Designing a minibinder for human Mucin-6

The target is human Mucin-6 (MUC6).

Target sequence: GHCSLEGGSFVTTFDARPYRFHGTCTYILLQSPQLPEDGALMAVYDKSGVSHSETSLVAVVYLSRQDKIVISQDEVVTNNGEAKWLPYKTRNITVFRQTSTHLQMATSFGLELVVQLRPIFQAYVTVGPQFRGQTRGLCGNFNGDTTDDFTTSMGIAEGTASLFVDSWRAGNCPAALERETDPCS

Starting binder sequence: DTLREEAERLYDEARKLMEEAIRAFEAGNFEEAFRLAMEAGRLITEAIRLAAEAIKEGDTDPWTILLLRYAQWLAEIVEEFIERVAEEL

Co-folded model of the target and the binder:
Amino acid sequence: GHCSLEGGSFVTTFDARPYRFHGTCTYILLQSPQLPEDGALMAVYDKSGVSHSETSLVAVVYLSRQDKIVISQDEVVTNNGEAKWLPYKTRNITVFRQTSTHLQMATSFGLELVVQLRPIFQAYVTVGPQFRGQTRGLCGNFNGDTTDDFTTSMGIAEGTASLFVDSWRAGNCPAALERETDPCS
Amino acid sequence: DTLREEAERLYDEARKLMEEAIRAFEAGNFEEAFRLAMEAGRLITEAIRLAAEAIKEGDTDPWTILLLRYAQWLAEIVEEFIERVAEEL
């Protein structure tokens, strides 16, 4: 299964459902019982231009009980707040420079993350077949059916991306719909 | 000690009880599976309440929100399991 986070806050789910949103928050991309230590992959979005509606990916975070690995657009990798030299390895995770413009986080539990640093900060999430039907978050539920990919954190399938995205916020930040209607932002 | 820490402990205990409930169900011990799942349900309901309260009181740590989301998902699984076990009783 592949999920992509590309420029202009575009997302394509594990079931190939594309959408766009506008928000300045940390969001849960992927949670699953297949991730050890109650892990999750998260994405951080921030304002990217002069328009109040333009937002883009600025960091990707892998969070579990043991680790908080942050890969940010300034090309710094940290774990639990400490900068790390690459290649960086934990028991189950290796972060390394794949190319001059790409970093990769490889894991023993079927999650792979590739981060494009330049020219635009983008991320590509790959999960093994054991994740099928066992994911939630902005990358959808990976069940082969796009009609319920917008399942909220309360387990409710929505028809619009904005309500779905707002439910996956992992911070105290304004809702995407509120941002889109604010004339002074 | 904190609301988040207590929610975490209750969530962890609920997960352990559900693992035991599933093993009991697979062994055909349906009354035991039901009792374990009901207790897991009580603990996860309280874990959700405490995590939500921590967030309302200003805990904005992404871990607290992630814990709430996992607890909510586990609660759904527990409720479905209880209904399934009840069919065998």

All structures and outcomes here are computed predictions, and none has been measured in the laboratory.

Step 1. Q: With phenylalanine in place of Leu67 and glutamate in place of Gln72, is the binder predicted to outdo the starting design? A: No, it is predicted to bind more poorly, so the starting design remains the current lead. Before and after, binder position 67 has no lasting target contact and position 72 only grazes target Ser153 and Met154. These contacts do not explain the loss.

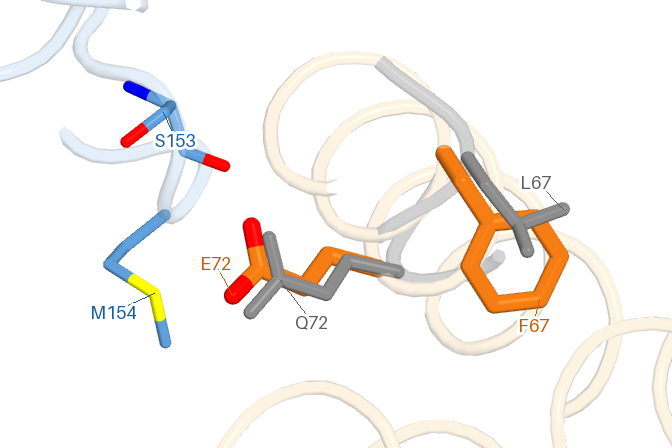
Glutamate in place of binder Gln72 and phenylalanine in place of Leu67, with old side chains gray, new ones orange, and target Ser153 and Met154 blue. The close-ups each come from a single predicted structure, whose polar contacts are dashed; the discussion ignores those that don't recur across predictions.

Step 2. Q: Do valine in place of binder Thr64 and glutamate in place of Gln72 undermine the current lead? A: Yes, predicted binding falls sharply, and the pair is dropped. Neither residue at 64 holds a target contact, and Glu72 only brushes target Ser153. Binder Leu66 even gains contacts with target Ile28, Gln31 and Leu63, so the cause is unclear.

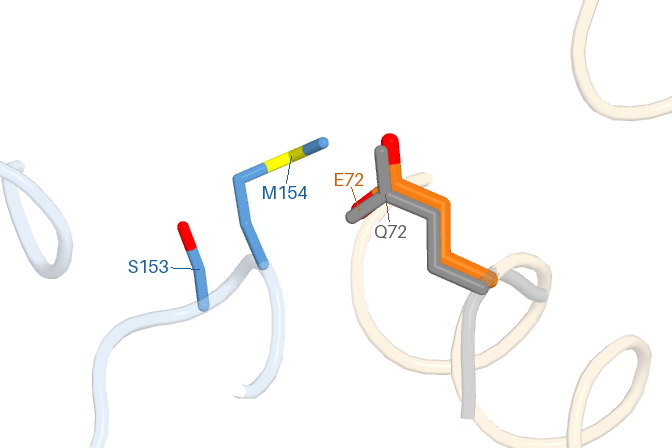
Glutamate in place of binder Gln72, with target Ser153 and Met154.

Step 3. Q: Do aspartate in place of binder Thr60 and glutamate in place of Gln72 raise affinity? A: Yes, predicted affinity improves slightly, and both swaps enter the current lead. Loop position 60 loses its faint contact with target Gly171 and Asn172, while binder Leu66 gains packing against target Leu63. Aspartate may stabilize the start of the third helix, but neither swap is tested alone.

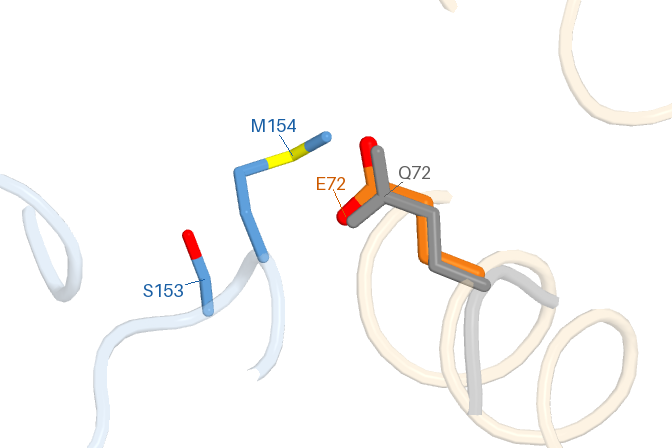
Glutamate in place of binder Gln72, shown with target Ser153 and Met154.

Step 4. Q: Is the binder better with threonine in place of Asp60 and tryptophan in place of Tyr70? A: No, the two designs are predicted to be on par, and the current lead stays. Both rings at 70 lie against target Gln31, Ser32 and Asp38. Tyrosine hydrogen-bonds to the target backbone at Ser32 and Gly39, whereas tryptophan does so at Asp38 and also reaches Pro33. Either large, hydrogen-bonding ring seems to suit this patch.

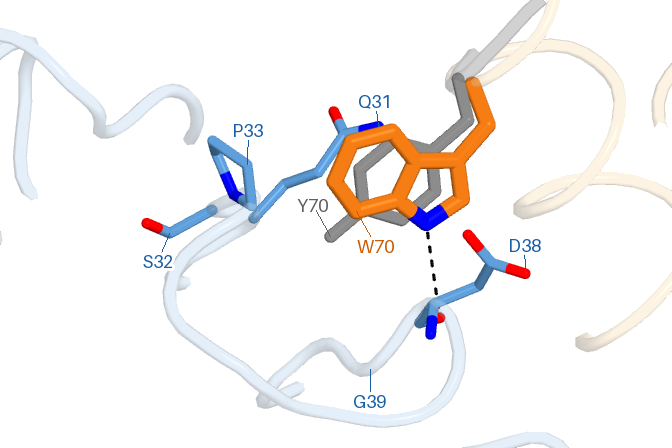
Tryptophan in place of binder Tyr70, with target Gln31, Ser32, Pro33, Asp38 and Gly39.

Step 5. Q: Do threonine in place of binder Asp60 and leucine in place of Glu72 undermine the current lead? A: Yes, predicted binding is far worse, and neither is kept. Glu72 only skims target Ser153 and Met154, and the variant cannot be placed reliably on the target. Since Thr60 is tolerated in step 4, the hydrophobic leucine is the likelier cause.

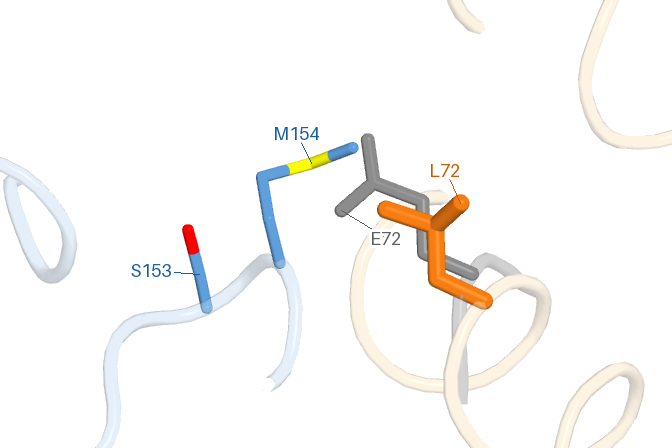
Leucine in place of binder Glu72, with target Ser153 and Met154.

Step 6. Q: Does the binder gain affinity with glutamate in place of Ile22, phenylalanine in place of Ile65 and glutamate in place of Ala86? A: Yes, modelled affinity improves, and all three carry forward. On the third helix, Phe65 keeps isoleucine's contacts with target Ala170 and Gly171 and extends to Asn172. That target residue also gains a hydrogen bond with the backbone of binder Asp59 and packing from Asp60. A flat ring may cover this target loop better, though the glutamates could contribute despite lacking steady target contacts.

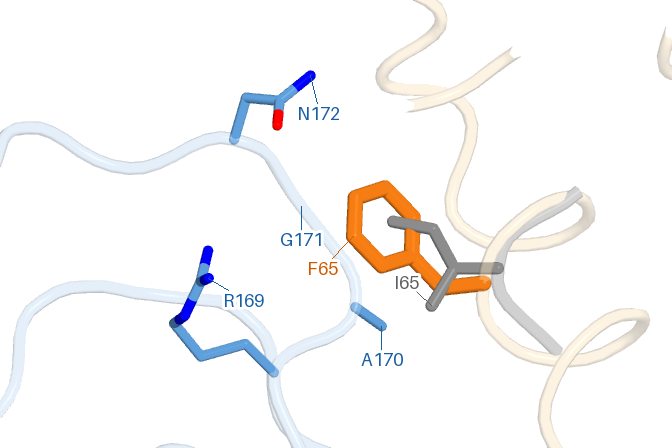
Phenylalanine in place of binder Ile65, with target Arg169 through Asn172.

Step 7. Q: Is the binder better with tyrosine in place of Pro62 and serine in place of Tyr70? A: No, it is predicted to be far poorer, and both swaps are discarded. Tyr62 retains proline's contact with target Met42 and adds Thr26, Val61 and Lys68. Binder Ser70 hydrogen-bonds to target Gln31 but lacks the ring's packing and its bonds to the target backbone. Losing that ring plausibly outweighs the gains, although replacing proline near the start of the helix may also hurt.

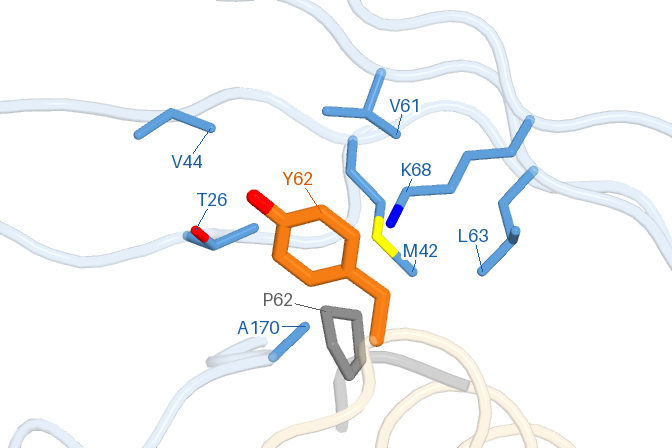
Tyrosine in place of binder Pro62, with target residues including Thr26, Met42, Val61 and Lys68.

Step 8. Q: Do lysine in place of binder Met38, glutamate in place of Thr45 and threonine in place of Asp60 undermine the current lead? A: No, predicted binding keeps pace, and the lead is unchanged. Positions 38 and 45, on the second helix, make no steady target contact either way. Thr60 rests against target Asn172 as aspartate does, though binder Asp59 loses its hydrogen bond there.

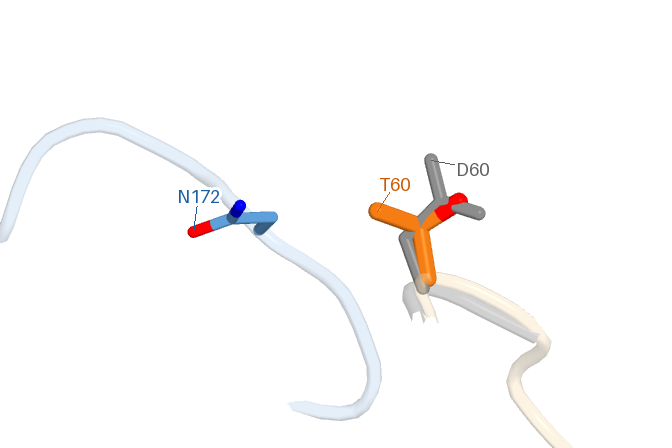
Threonine in place of binder Asp60, with target Asn172.

Step 9. Q: Do phenylalanine in place of binder Tyr11 and tyrosine in place of both Ala52 and Phe65 raise affinity? A: No, computed affinity is about the same, and none is adopted. Tyr65 adds hydrogen bonds to the target backbone at Gly171 and Asn172, while binder Tyr52 merely grazes target Met154. Binder positions 11, 59 and 69 lose hydrogen bonds to target Asp38, Asn172 and Ser153, respectively, so gains and losses may cancel.

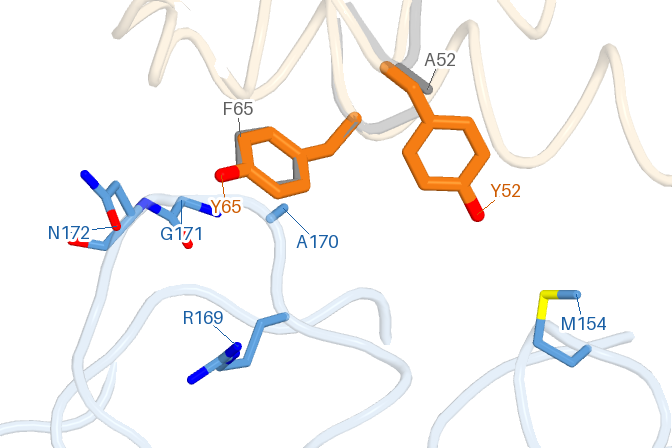
Tyrosine in place of binder Phe65 and Ala52, with target Met154 and Arg169 through Asn172.

Step 10. Q: Is the binder better with phenylalanine in place of Tyr11, lysine in place of Met38 and tyrosine in place of Phe65? A: No, it is predicted to be on par with the current lead, which stays. Tyr65 covers target Arg169 as well as Ala170 and Gly171, but the exchange of hydrogen bonds repeats that of step 9.

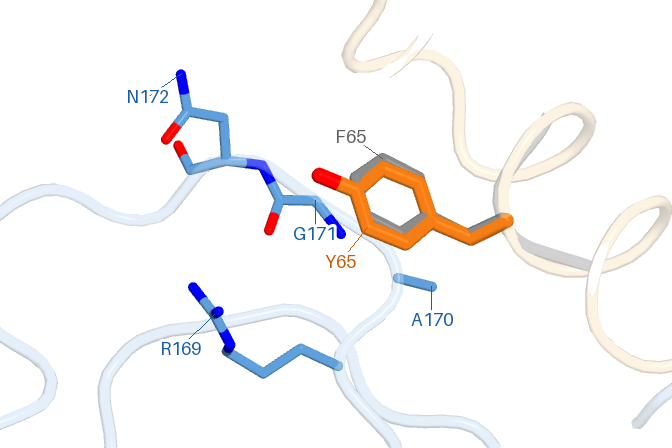
Tyrosine in place of binder Phe65, with target Arg169 through Asn172.

Step 11. Q: Do lysine in place of binder Met38 and tyrosine in place of both Ala52 and Phe65 undermine the current lead? A: No, modelled binding holds level, and nothing carries forward. Tyr65 again bonds to the target loop's backbone, perhaps offsetting contacts lost by binder Asp59, Asp60 and Arg69. Retaining binder Tyr11 brings no evident advantage.

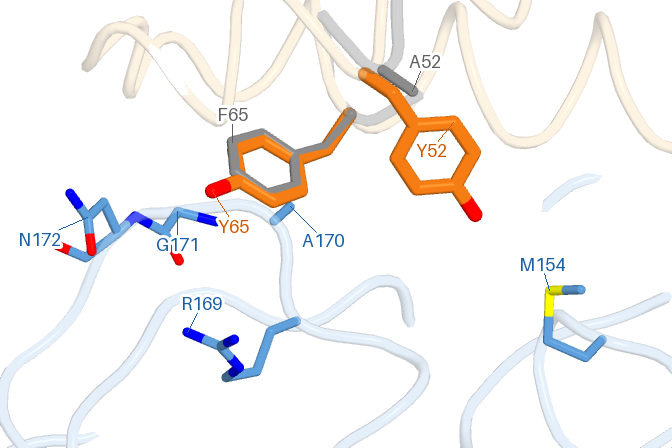
Tyrosine in place of binder Phe65 and Ala52, shown with target Met154 and Arg169 through Asn172.

Step 12. Q: Does the binder gain affinity with phenylalanine in place of Tyr11, lysine in place of Met38, glutamate in place of Thr45 and tyrosine in place of Phe65? A: Yes, predicted affinity improves, and all four join the current lead. Tyr65 lies along target Arg169, Ala170 and Gly171 and bonds to the Gly171 backbone, while binder Phe11 gives up the hydrogen bond to target Asp38. Only Glu45 separates this binder from that of step 10, yet it has no steady target contact and also appears in step 8 without a gain. Its benefit seems indirect and dependent on the accompanying swaps.

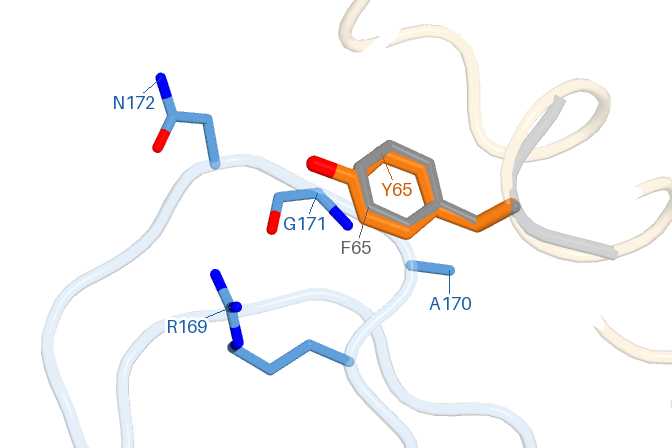
Tyrosine in place of binder Phe65, shown with target Arg169 through Asn172.

Step 13. Q: Is the binder better with glutamine in place of Trp73? A: No, it is expected to bind far more poorly, so tryptophan stays. From the third helix, Trp73 spans two target segments, Gln31 to Pro33 and Gln134 to Arg136. Glutamine only brushes target Gln31, Pro33 and Arg136, and the salt bridge from binder Glu76 to target Arg136 disappears. This lone swap suggests that a flexible amide cannot supply the broad packing surface of the indole ring.

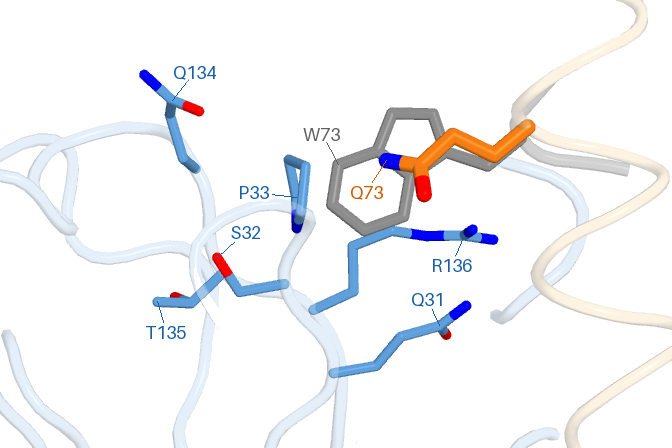
Glutamine in place of binder Trp73, with target Gln31 through Pro33 and Gln134 through Arg136.

Step 14. Q: Do tyrosine in place of binder Phe11, threonine in place of Asp60 and tryptophan in place of Tyr65 undermine the current lead? A: Yes, predicted binding weakens, and all three are set aside. Trp65 covers the same target residues as tyrosine but lacks its bond to Gly171, and binder Glu8 loses packing against target Arg65. These losses may outweigh the hydrogen bonds gained by binder Tyr11, Asp59 and Arg69, but no single swap can be blamed.

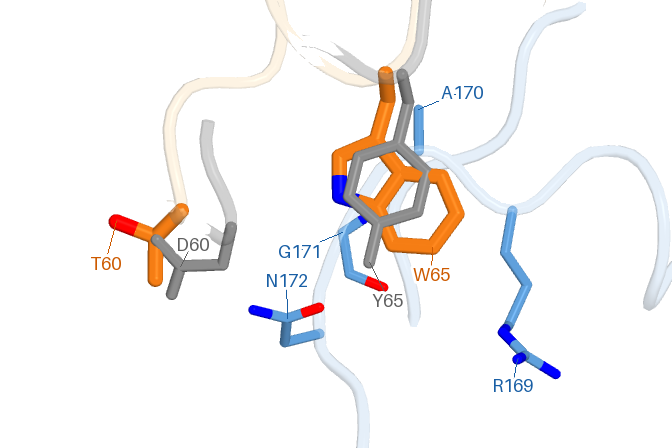
Tryptophan in place of binder Tyr65 and threonine in place of Asp60, with target Arg169 through Asn172.

Step 15. Q: Is leucine in place of binder Glu8 a gain-of-affinity swap? A: No, predicted affinity is essentially unchanged, and the current lead stays. Glu8, on the first helix, packs against target Arg65 and forms a salt bridge with it, whereas leucine scarcely reaches it. The bridge seems dispensable, perhaps because binder Asp12 pairs with the same arginine.

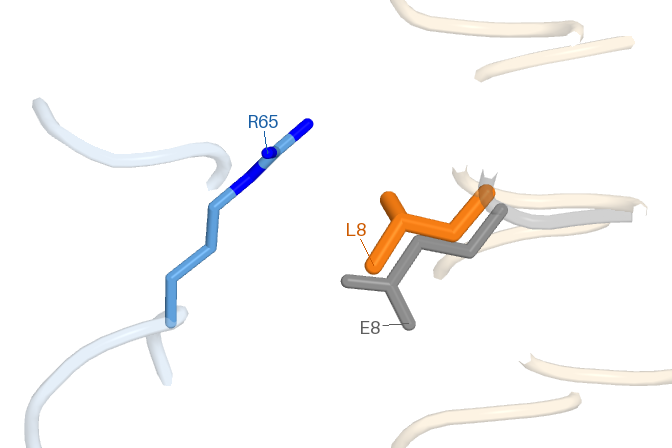
Leucine in place of binder Glu8, with target Arg65.

The best design overall comes from step 12 and is predicted to bind far better than the starting design.

Final binder sequence: DTLREEAERLFDEARKLMEEAERAFEAGNFEEAFRLAKEAGRLIEEAIRLAAEAIKEGDDDPWTYLLLRYAEWLAEIVEEFIERVEEEL

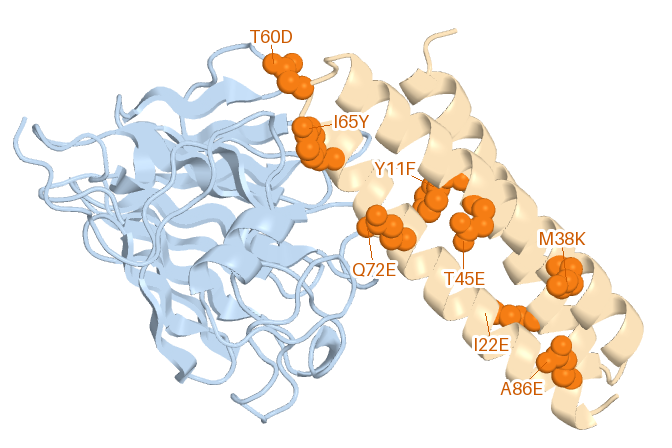
The whole final complex, with the target pale blue, the binder pale orange and side chains that differ from the start as orange spheres.

The predictions favor an interface carried by aromatic residues on the binder's third helix: tryptophan at 73, tyrosine or tryptophan at 70, and phenylalanine or tyrosine at 65. Binder Pro62, Trp63, Leu66 and Arg69 supply further packing, while Asp12 and Glu76 pair with target Arg65 and Arg136, respectively, though none of these is tested alone. The polar contacts of binder positions 8 and 11 appear optional.

The predictions argue most clearly against replacing binder Trp73 with a smaller polar residue. Less certainly, because they come with other swaps, they disfavor serine at 70, leucine at 72, tyrosine at 62, valine at 64, tryptophan at 65 and phenylalanine at 67. Extra contacts alone do not ensure better predicted binding.